Scientist: The target is Transcriptional regulator Crp/Fnr family, from Vibrio. What are the two chains?

Colleague: Here they are, the target and then the 65-residue minibinder.

Target: MNSPQTIADLFSLPIELVDLLLEHGSIQKVNSGDLLGEKGSDPKRLALILDGVFAVDNVDYDGVNRLVGLLGPGSSIFENPIIMSYKVSTVVESLTQSTVLLIPIAFAKQLLNTNLEFNQFLLRQQASKTLYFAQILYWSHEKEMDRKIHLMLTLLSDTVRSRSLPLSNEQLASILGMSRNSVSKALKTLESSGAIRLDKGMISLQKEMREPLK
Starting design: MKFTEEEVREQAEKFLEKIYENGGELDLEDIIEFFDGDLEYLFLGNASLYLMIRNGDPKVAFLFF

Backbone model:
């Protein structure tokens, strides 16, 4: 997973840029339950997820953190504070044994201003996260709860590049902005139909549900 | 700051309307173009959209908390 060509394919980057990132950065393993970065601090490094699943919490209006999404291989973390020179606002926790490529902030900022391919990379990363939120919002109006959750599980599976989602019912409810009771009921129905399999702390997608955004 | 808070809020509101109107046809290029291909504008728009969702903004009246 760590070869320059594998990384280039995963992030859709030119091999020359990947070589440069590897020259100035470092690959690190991250244990399940470990935090990446520190909320409230100046950003130190841009993270590119090579393997594993990360949970992202953010503060809402009342100052309470809520789980808002997952990130997986091919996604970046901490580009926002680098783009705007803003303190880290999120809590990012590894849900699995994970691997990341860490890029020093000074080098990432230099590339942002001098390398068009890197600038376009961060733009695509931001657009992907925006599309994620757009899809969450669009399907929030789906009235069939089983369909809504099935569509959302498919979205999360695509996002983390895995059909195995290390999520509890409570975590999924947080991501979807739904009551735990509604989520639990819908998951049982989806399991009965063979669409998913439920294990402790794990939701495994057996069948995808894909709809174009309406 | 390159963008005022009001400018970003207004663009985020227009983006919400676009989701309702063209939601099934949105892709990455649509989003990039909507925010002028500008990383700061897209970042600020995304942050504003996120806050609207979490704060129960009337335009997003819904099931998220």
């Amino acid at each position: 997973m760590n070869s320059p060509q594998t990384i280039a394919d995963l992030f859709s980057l030119p091999i020359e840029l990947v070589d440069l990132l590897l020259e100035h950065g470092s690959i690190q393993k991250v244990n399940s339950g470990d935090l990446l970065g520190e909320k409230g601090s100046d950003p130190k490094r841009l993270a590119l997820i090579l393997d594993g699943v990360f949970a992202v919490d953010n503060v809402d209006y009342d100052g309470v953190n809520r789980l808002v999404g997952l990130l997986g291989p091919g996604s970046s973390i901490f580009e926002n504070p680098i783009i705007m020179s803003y303190k880290v606002s999120t809590v990012v926790e590894s849900l699995t044994q994970s691997t990341v490529l860490l890029i020093p902030i000074a080098f990432a900022k230099q590339l942002l201003n001098t390398n068009l391919e890197f600038n376009q990379f961060l733009l695509r990363q931001q657009a992907s996260k925006t599309l994620y939120f757009a899809q969450i919002l669009y399907w929030s109006h789906e009235k069939e709860m089983d369909r809504k959750i099935h569509l959302m599980l498919t979205l999360l599976s695509d996002t983390v590049r895995s059909r195995s989602l290390p999520l509890s019912n409570e975590q999924l409810a947080s991501i979807l902005g739904m009551s735990r009771n509604s989520v639990s009921k819908a998951l049982k129905t989806l399991e009965s139909s063979g669409a998913i399999r439920l294990d402790k702390g794990m939701i495994s997608l057996q069948k995808e549900m894909r709809e174009p955004l309406k | 700051m390159k963008f005022t808070e009001e400018e970003v809020r207004e663009q985020a509101e227009k983006f919400l309307e676009k989701i309702y109107e063209n939601g099934g046809e949105l892709d990455l290029e649509d989003i990039i173009e909507f925010f002028d291909g500008d990383l700061e504008y897209l970042f600020l728009g995304n942050a504003s959209l996120y806050l609207m969702i979490r704060n129960g903004d009337p335009k997003v009246a819904f099931l998220f908390f």

Scientist: How does the starting design sit?

Colleague: Its first three helices lie along the target's helical stretch from Leu122 to His141. Binder Leu16, Ile19, Leu28, Ile31, Ile32 and Leu42 supply mostly greasy contacts there, while Leu39 and Phe43 reach toward target Ile83, Asn80 and Met84. At the far end, Tyr50 meets target Asn58, Val68 and Phe133, and Arg54 forms a salt bridge with target Asp60. Everything we discuss, poses and effects alike, comes from computed structures judged at the binding interface, not from measurements.

Scientist: The first round is p.Leu26Phe + p.Gly37Phe + p.Leu42His. Leu26 and Gly37 only graze the target, but Leu42 sits against target Gln126, Ala127 and Thr130. What happens?

Colleague: The combination is predicted to be strongly deleterious, so the starting design stays the reference. The model no longer places the binder with confidence, leaving no new contacts to read. Polar histidine may suit Leu42's spot poorly, though the three mutations can't be separated.

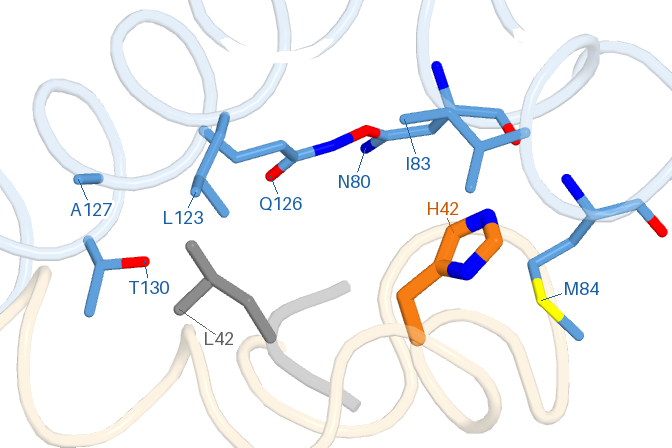
Binder p.Leu42His, old side chain gray and new one orange, laid onto the earlier pose beside target residues in blue, including Gln126, Ala127 and Thr130. Throughout, dashed lines are the polar contacts of just the one model drawn; the text follows the consensus of the predictions, so the two can differ.

Scientist: Next is p.Leu39Tyr + p.Tyr50His. Leu39 nestles among target Ile83, Leu122 and Leu123; Tyr50 touches target Asn58, Val68 and Phe133.

Colleague: A large predicted loss, and the reference is kept. Again the binding pose can't be trusted. One plausible reason is that tyrosine brings bulk and a hydroxyl into a leucine-lined site, but His50 could share the blame.

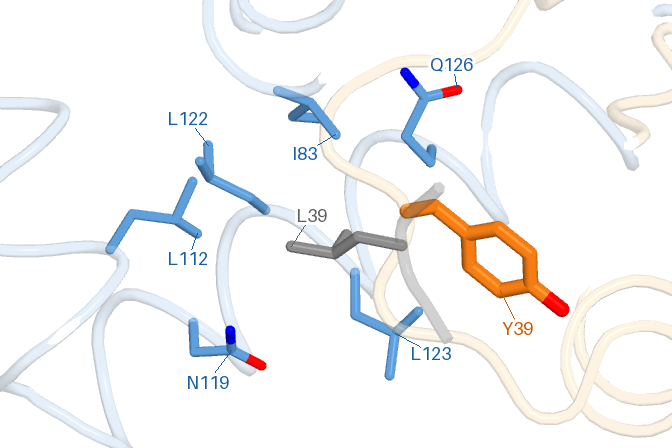
Binder p.Leu39Tyr laid onto the earlier pose, with target Ile83, Leu122 and Leu123 among the residues drawn.

Scientist: Then p.Leu39Glu + p.Leu63Ile. It's the same Leu39 site, while Leu63 has no steady contact with the target.

Colleague: This pair is expected to reduce affinity severely, and the reference doesn't change. The pose is uncertain once more. A negative charge facing target Ile83, Leu122 and Leu123 would probably be costly.

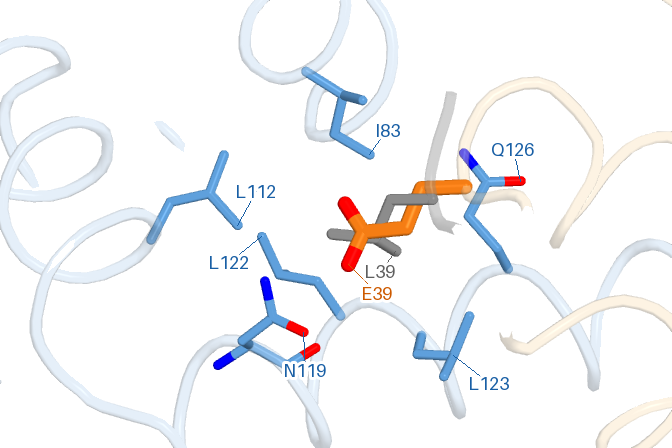
Binder p.Leu39Glu laid onto the earlier pose, with target Ile83, Leu122 and Leu123 among the residues drawn.

Scientist: The following round is p.Ile19Val + p.Ile32Val. Ile19 packs against target Ala134 and Tyr138, Ile32 against target Leu123 and Ala127.

Colleague: Together they are predicted to boost binding by a wide margin, and this double mutant becomes the reference. Val19 now touches target Leu131 and Ala134, and Val32 keeps Leu123. Binder Tyr20 also gains a side-chain hydrogen bond to the backbone of target Leu137. The smaller valines may let the helices settle differently, but the contacts don't fully explain so large a gain.

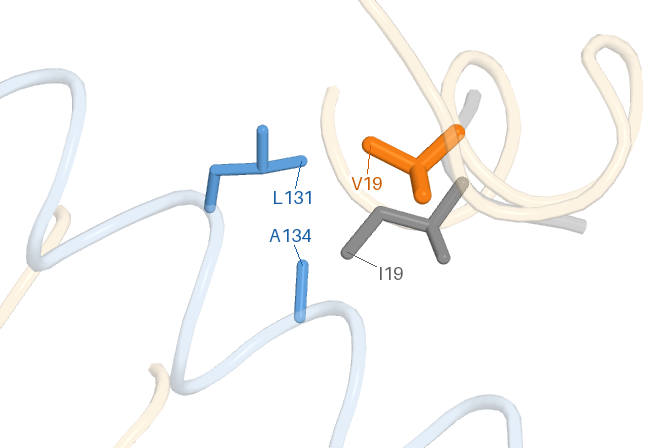
Binder p.Ile19Val beside target Leu131 and Ala134, with the old binder laid onto the new pose.

Scientist: On that reference comes p.Tyr50Phe + p.Ile53Leu + p.Arg54Met. Tyr50 packs on target Val68 and Phe133, Ile53 on target Phe133, Ile136 and Leu137, and Arg54 lies along target Arg66 despite the like charges.

Colleague: The predicted effect is strongly negative, so the double mutant remains the reference. The pose shifts: Phe50 and Met54 have no steady contact, Leu53 keeps only target Phe133, and Tyr20 loses its hydrogen bond to Leu137. The loss fits this thinner contact, but no single mutation can be blamed.

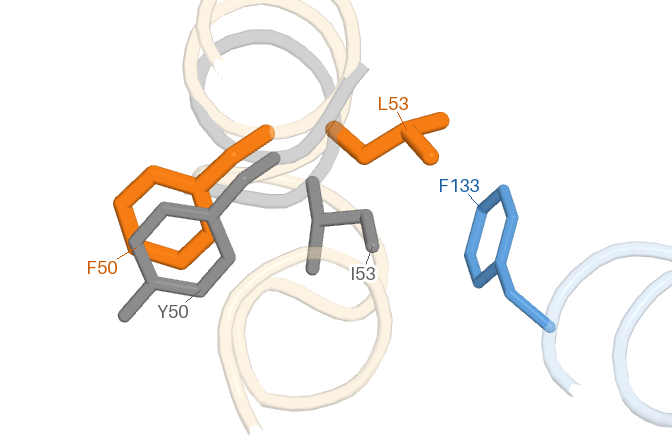
Binder p.Ile53Leu and p.Tyr50Phe beside target Phe133, with the old binder laid onto the new pose.

Scientist: What about p.Arg54Val + p.Phe64Leu? Arg54 still lies along target Arg66, and Phe64 just brushes target Tyr86.

Colleague: It is predicted to diminish binding greatly; the reference holds. Val54 packs on target Asp60 and Arg66, while Leu64 merely grazes target Val59, Asp60 and Tyr61. The pose moves, and Tyr20 loses its hydrogen bond to target His141. That disturbance on the first helix may matter more than the local swaps.

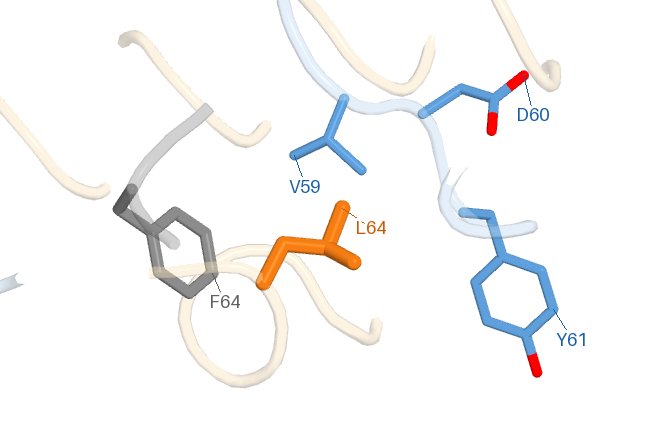
Binder p.Phe64Leu near target Val59, Asp60 and Tyr61, with the old binder laid onto the new pose.

Scientist: Now p.Ile31Val + p.Phe62Ile. Ile31 packs on target Ala127 and Leu131; Phe62 has no steady partner.

Colleague: The pair is predicted to be highly deleterious, and the reference stands. Val31 keeps both neighbors and Ile62 still finds none. Val19 loses target Leu131 and Tyr20 loses packing on target Leu137, but these changes hardly account for the size of the drop.

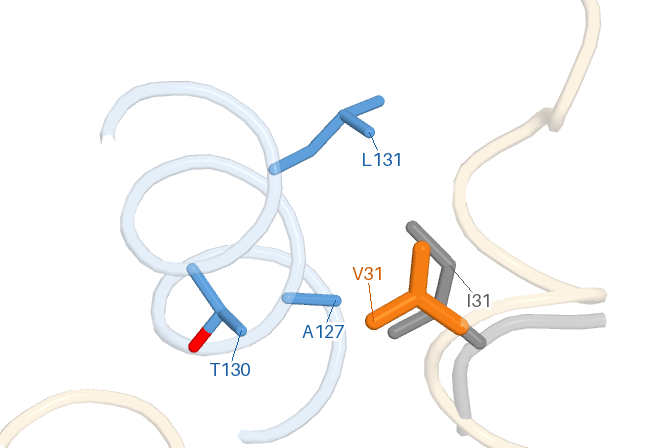
Binder p.Ile31Val beside target Ala127, Thr130 and Leu131.

Scientist: A four-part round: p.Phe43Ile + p.Lys59Glu + p.Leu63Ala + p.Phe64Leu. Phe43 packs on target Asn80, Met84 and Tyr86, Lys59 on target Asp62. Leu63 offers a backbone hydrogen bond to target Ser89, and Phe64 only skims Tyr86.

Colleague: This one brings a clear predicted gain and becomes the reference. Ile43 reaches target Asn80, Ile83, Met84 and Gln126, and Ala63 keeps its backbone bond. Glu59 has no steady contact. Leu64 now packs on target Asn58, Val68 and Phe133, so better-buried greasy side chains may be helping, though the credit is shared.

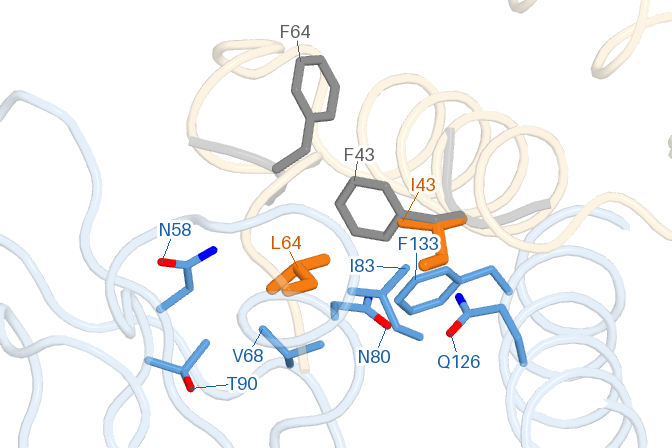
Binder p.Phe43Ile and p.Phe64Leu, with target Ile83, Gln126, Val68 and Phe133 among the residues drawn.

Scientist: Next, p.Tyr20Glu + p.Arg54Val + p.Phe62Ile. Tyr20 packs on target Leu137, Tyr138 and His141 and hydrogen-bonds to His141 and the Leu137 backbone. Arg54's side chain bonds to the backbones of target Leu67 and Ser174, and Phe62 barely meets Tyr86.

Colleague: It is predicted to be neutral, so the reference isn't replaced. Glu20 keeps only target Tyr138, and Val54 packs on target Arg66. Ile62, however, packs on target Met84 and Tyr86 and makes a backbone hydrogen bond to Asn80. Lost and gained contacts may roughly cancel.

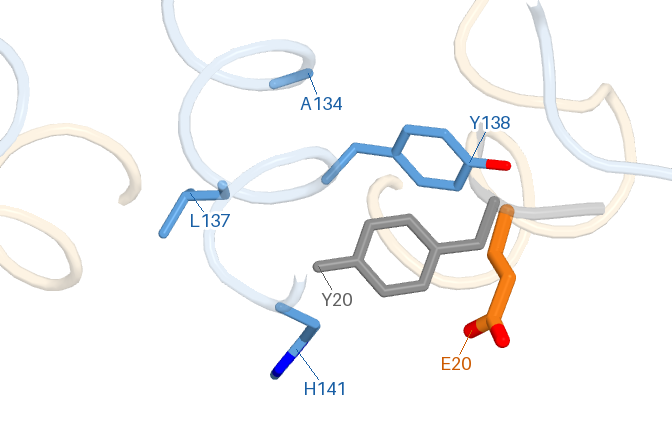
Binder p.Tyr20Glu beside target Ala134, Leu137, Tyr138 and His141.

Scientist: And p.Leu28Asp + p.Asn46Ala + p.Phe62Ile? Leu28 packs on target Ala127 and Ser128. Asn46 packs on target Thr130 and Phe133, with side-chain hydrogen bonds to Thr130 and the Lys129 backbone.

Colleague: The trio is expected to enhance affinity, a plain gain, and it is the new reference. Asp28 keeps target Ala127, and Ala46 keeps Thr130 and Phe133 without the hydrogen bonds. Ile62 again meets target Asn80, Met84 and Tyr86, and Tyr50 gains a hydrogen bond to target Asn58. Ile62's greasy packing probably contributes, but nothing isolates it.

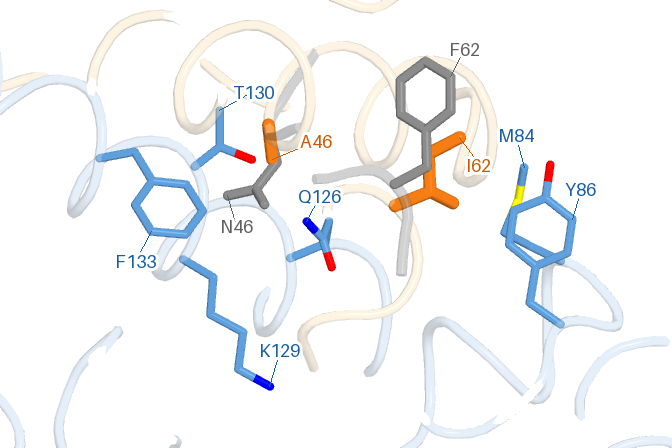
Binder p.Asn46Ala and p.Phe62Ile, with target Thr130, Phe133, Met84 and Tyr86 among the residues drawn.

Scientist: From there, p.Tyr20Glu + p.Glu29Asp + p.Phe35Leu. Tyr20 still has its packing and hydrogen bonds at target Leu137 and His141; Glu29 touches nothing steadily, and Phe35 grazes target Thr130.

Colleague: A large predicted loss, with the reference unchanged. Residue 20 now packs on target Lys214 and bonds to it through its backbone, while Asp29 and Leu35 find no steady contact. Glutamate lacks tyrosine's aromatic ring, which may explain the lost packing on Leu137, Tyr138 and His141.

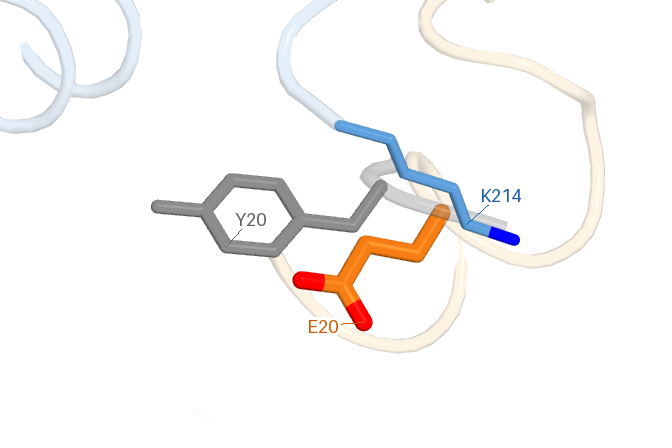
Binder p.Tyr20Glu beside target Lys214, with the old binder laid onto the new pose.

Scientist: Then p.Leu49Phe + p.Leu64Phe + p.Phe65Met. Leu49 packs on target Phe133, Ala134 and Leu137, and Leu64 on target Asn58, Val68, Thr90 and Phe133. Phe65 fills a site lined by target Val56, Leu71, Ile77 and Phe133, with backbone pairing to Phe78 and Glu79.

Colleague: The model expects a severe drop in affinity, and the reference stays put. Phe49 keeps its contacts, but Phe64 retains only a backbone hydrogen bond, to target Asn58. Met65 holds on to Phe133 and bonds through its backbone to Asn80. Losing the aromatic ring at 65 may empty much of that greasy site.

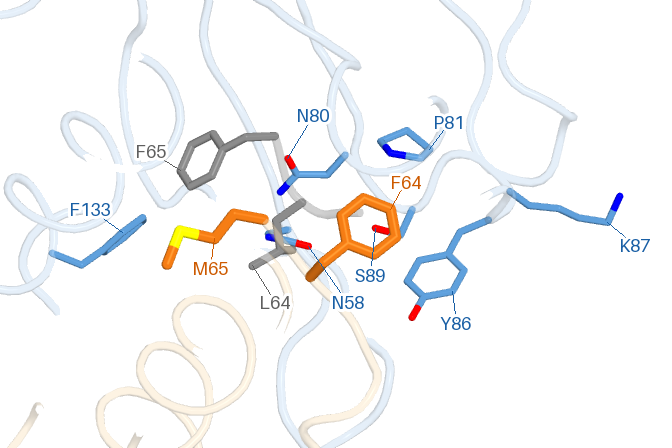
Binder p.Phe65Met and p.Leu64Phe, with target Asn58, Asn80 and Phe133 among the residues drawn and the old binder laid onto the new pose.

Scientist: How about p.Asp28Arg + p.Val60Leu + p.Leu64Phe? Asp28 packs on target Ala127, Val60 packs on and backbone-bonds to target Ser89, and Leu64 has the contacts you just described.

Colleague: Predicted to be strongly deleterious; the reference is retained. Arg28 gains a hydrogen bond to target Ser128 but crowds Arg124, where like charges probably repel. Leu60 has no steady contact, and Phe64 only brushes target Ser89.

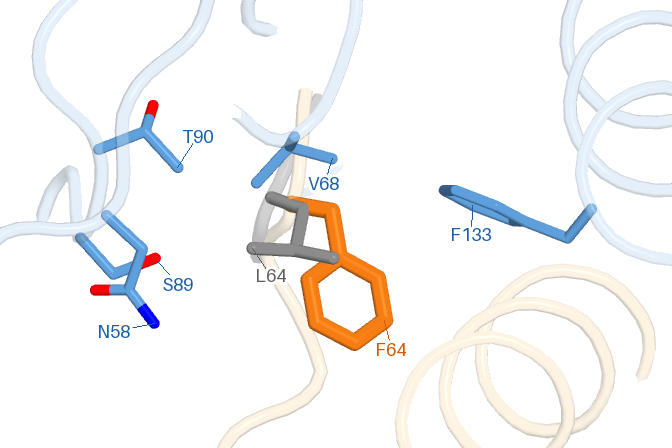
Binder p.Leu64Phe, with target Asn58, Val68, Ser89 and Phe133 among the residues drawn.

Scientist: Next is p.Ile31Val + p.Leu39Gln, at Ile31 against target Ala127 and Leu131, and Leu39 among target Ile83, Leu122 and Leu123.

Colleague: Binding is predicted to fall sharply, and the reference survives. Val31 keeps its neighbors and adds target Thr130, but Gln39 holds only Leu123. A polar amide is likely a poor match for that greasy site.

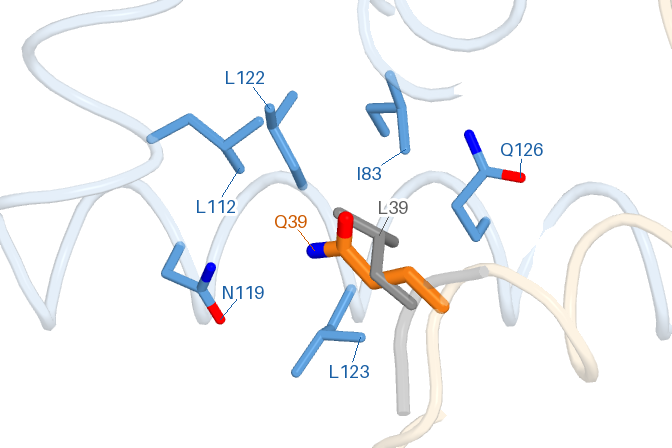
Binder p.Leu39Gln, with target Ile83, Leu122 and Leu123 among the residues drawn.

Scientist: Another four: p.Val32Ala + p.Leu42Tyr + p.Asp57Ala + p.Phe65Tyr. Val32 packs on target Leu123, and Leu42 on target Gln126, Ala127 and Thr130. Asp57 makes a backbone hydrogen bond to target Tyr61, and Phe65 occupies its greasy site.

Colleague: The predicted effect is negative and large, so the reference remains. No reliable pose emerges. Tyrosine's extra hydroxyl may sit badly among target Val56, Leu71 and Ile77, but any of the four could contribute.

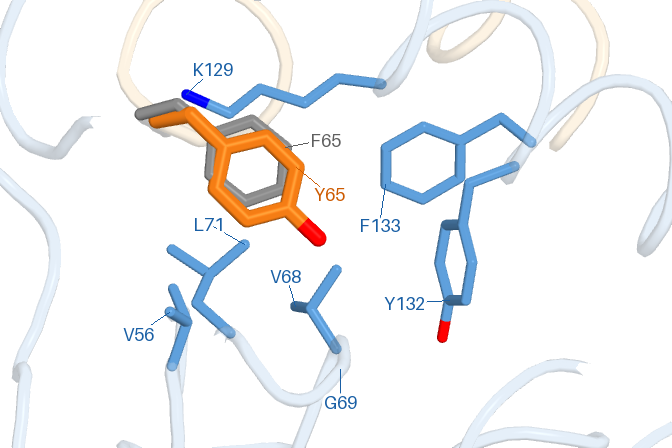
Binder p.Phe65Tyr, with target Val56, Leu71 and Phe133 among the residues drawn.

Scientist: And p.Glu40Ile + p.Arg54Val? Glu40 packs on target Met84; Arg54 lies along target Arg66 and bonds through its side chain to the Ser174 backbone.

Colleague: A heavy predicted loss, and the reference is not displaced. The pose is unreliable here too. Valine can't replace arginine's side-chain hydrogen bond, but the contacts can't divide the loss between the two positions.

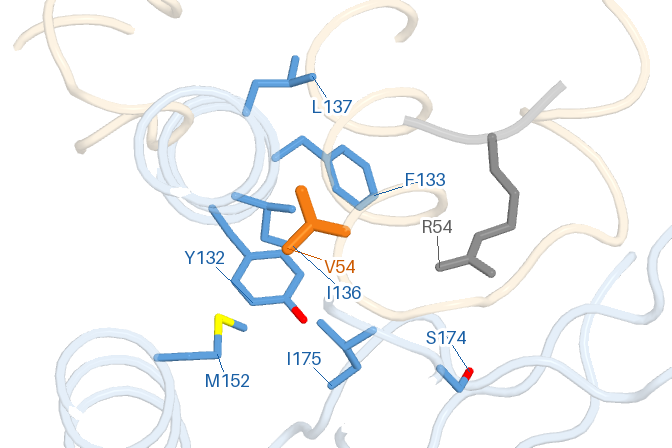
Binder p.Arg54Val laid onto the earlier pose, with target Ser174 and Phe133 among the residues drawn.

Scientist: So which design stands at the end?

Colleague: The one from the round with p.Leu28Asp + p.Asn46Ala + p.Phe62Ile, which also carries the mutations from the two earlier gains. It is predicted to be far better than the start.

Final design: MKFTEEEVREQAEKFLEKVYENGGELDDEDIVEFFDGDLEYLILGAASLYLMIRNGDPEVAIALF

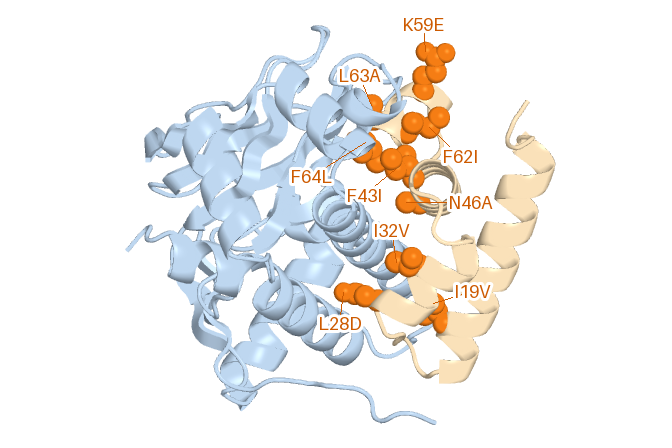
The whole final complex, target pale blue and binder pale orange, with side chains that differ from the start as orange spheres.

Scientist: What does this target want from a binder?

Colleague: The predictions favor a greasy face along target Leu122 to His141: Leu16, Val19, Ile31, Val32, Leu39, Leu42, Leu49 and Ile53. Leu39 has the most consistent case, since tyrosine, glutamate and glutamine all appear in losing rounds. Histidine and tyrosine at 42 do too. Ile31 looks worth keeping, but valine's contacts there don't explain its two losses.

Scientist: And beyond that face?

Colleague: Ile43 and Ile62 suit the patch around target Asn80 and Met84, though Ile62 appears in a loss, a neutral round and a gain. Leu64 pays off only in some company, and phenylalanine there loses twice. Phe65 seems to want a purely greasy aromatic ring. Tyr20 and Arg54 offer useful polar contacts, yet replacing both was neutral once, so their value depends on context. At 28, small, acidic aspartate is tolerated, while arginine near target Arg124 is best avoided. Most rounds mix mutations, so these are leanings, and whether any design really binds remains unknown.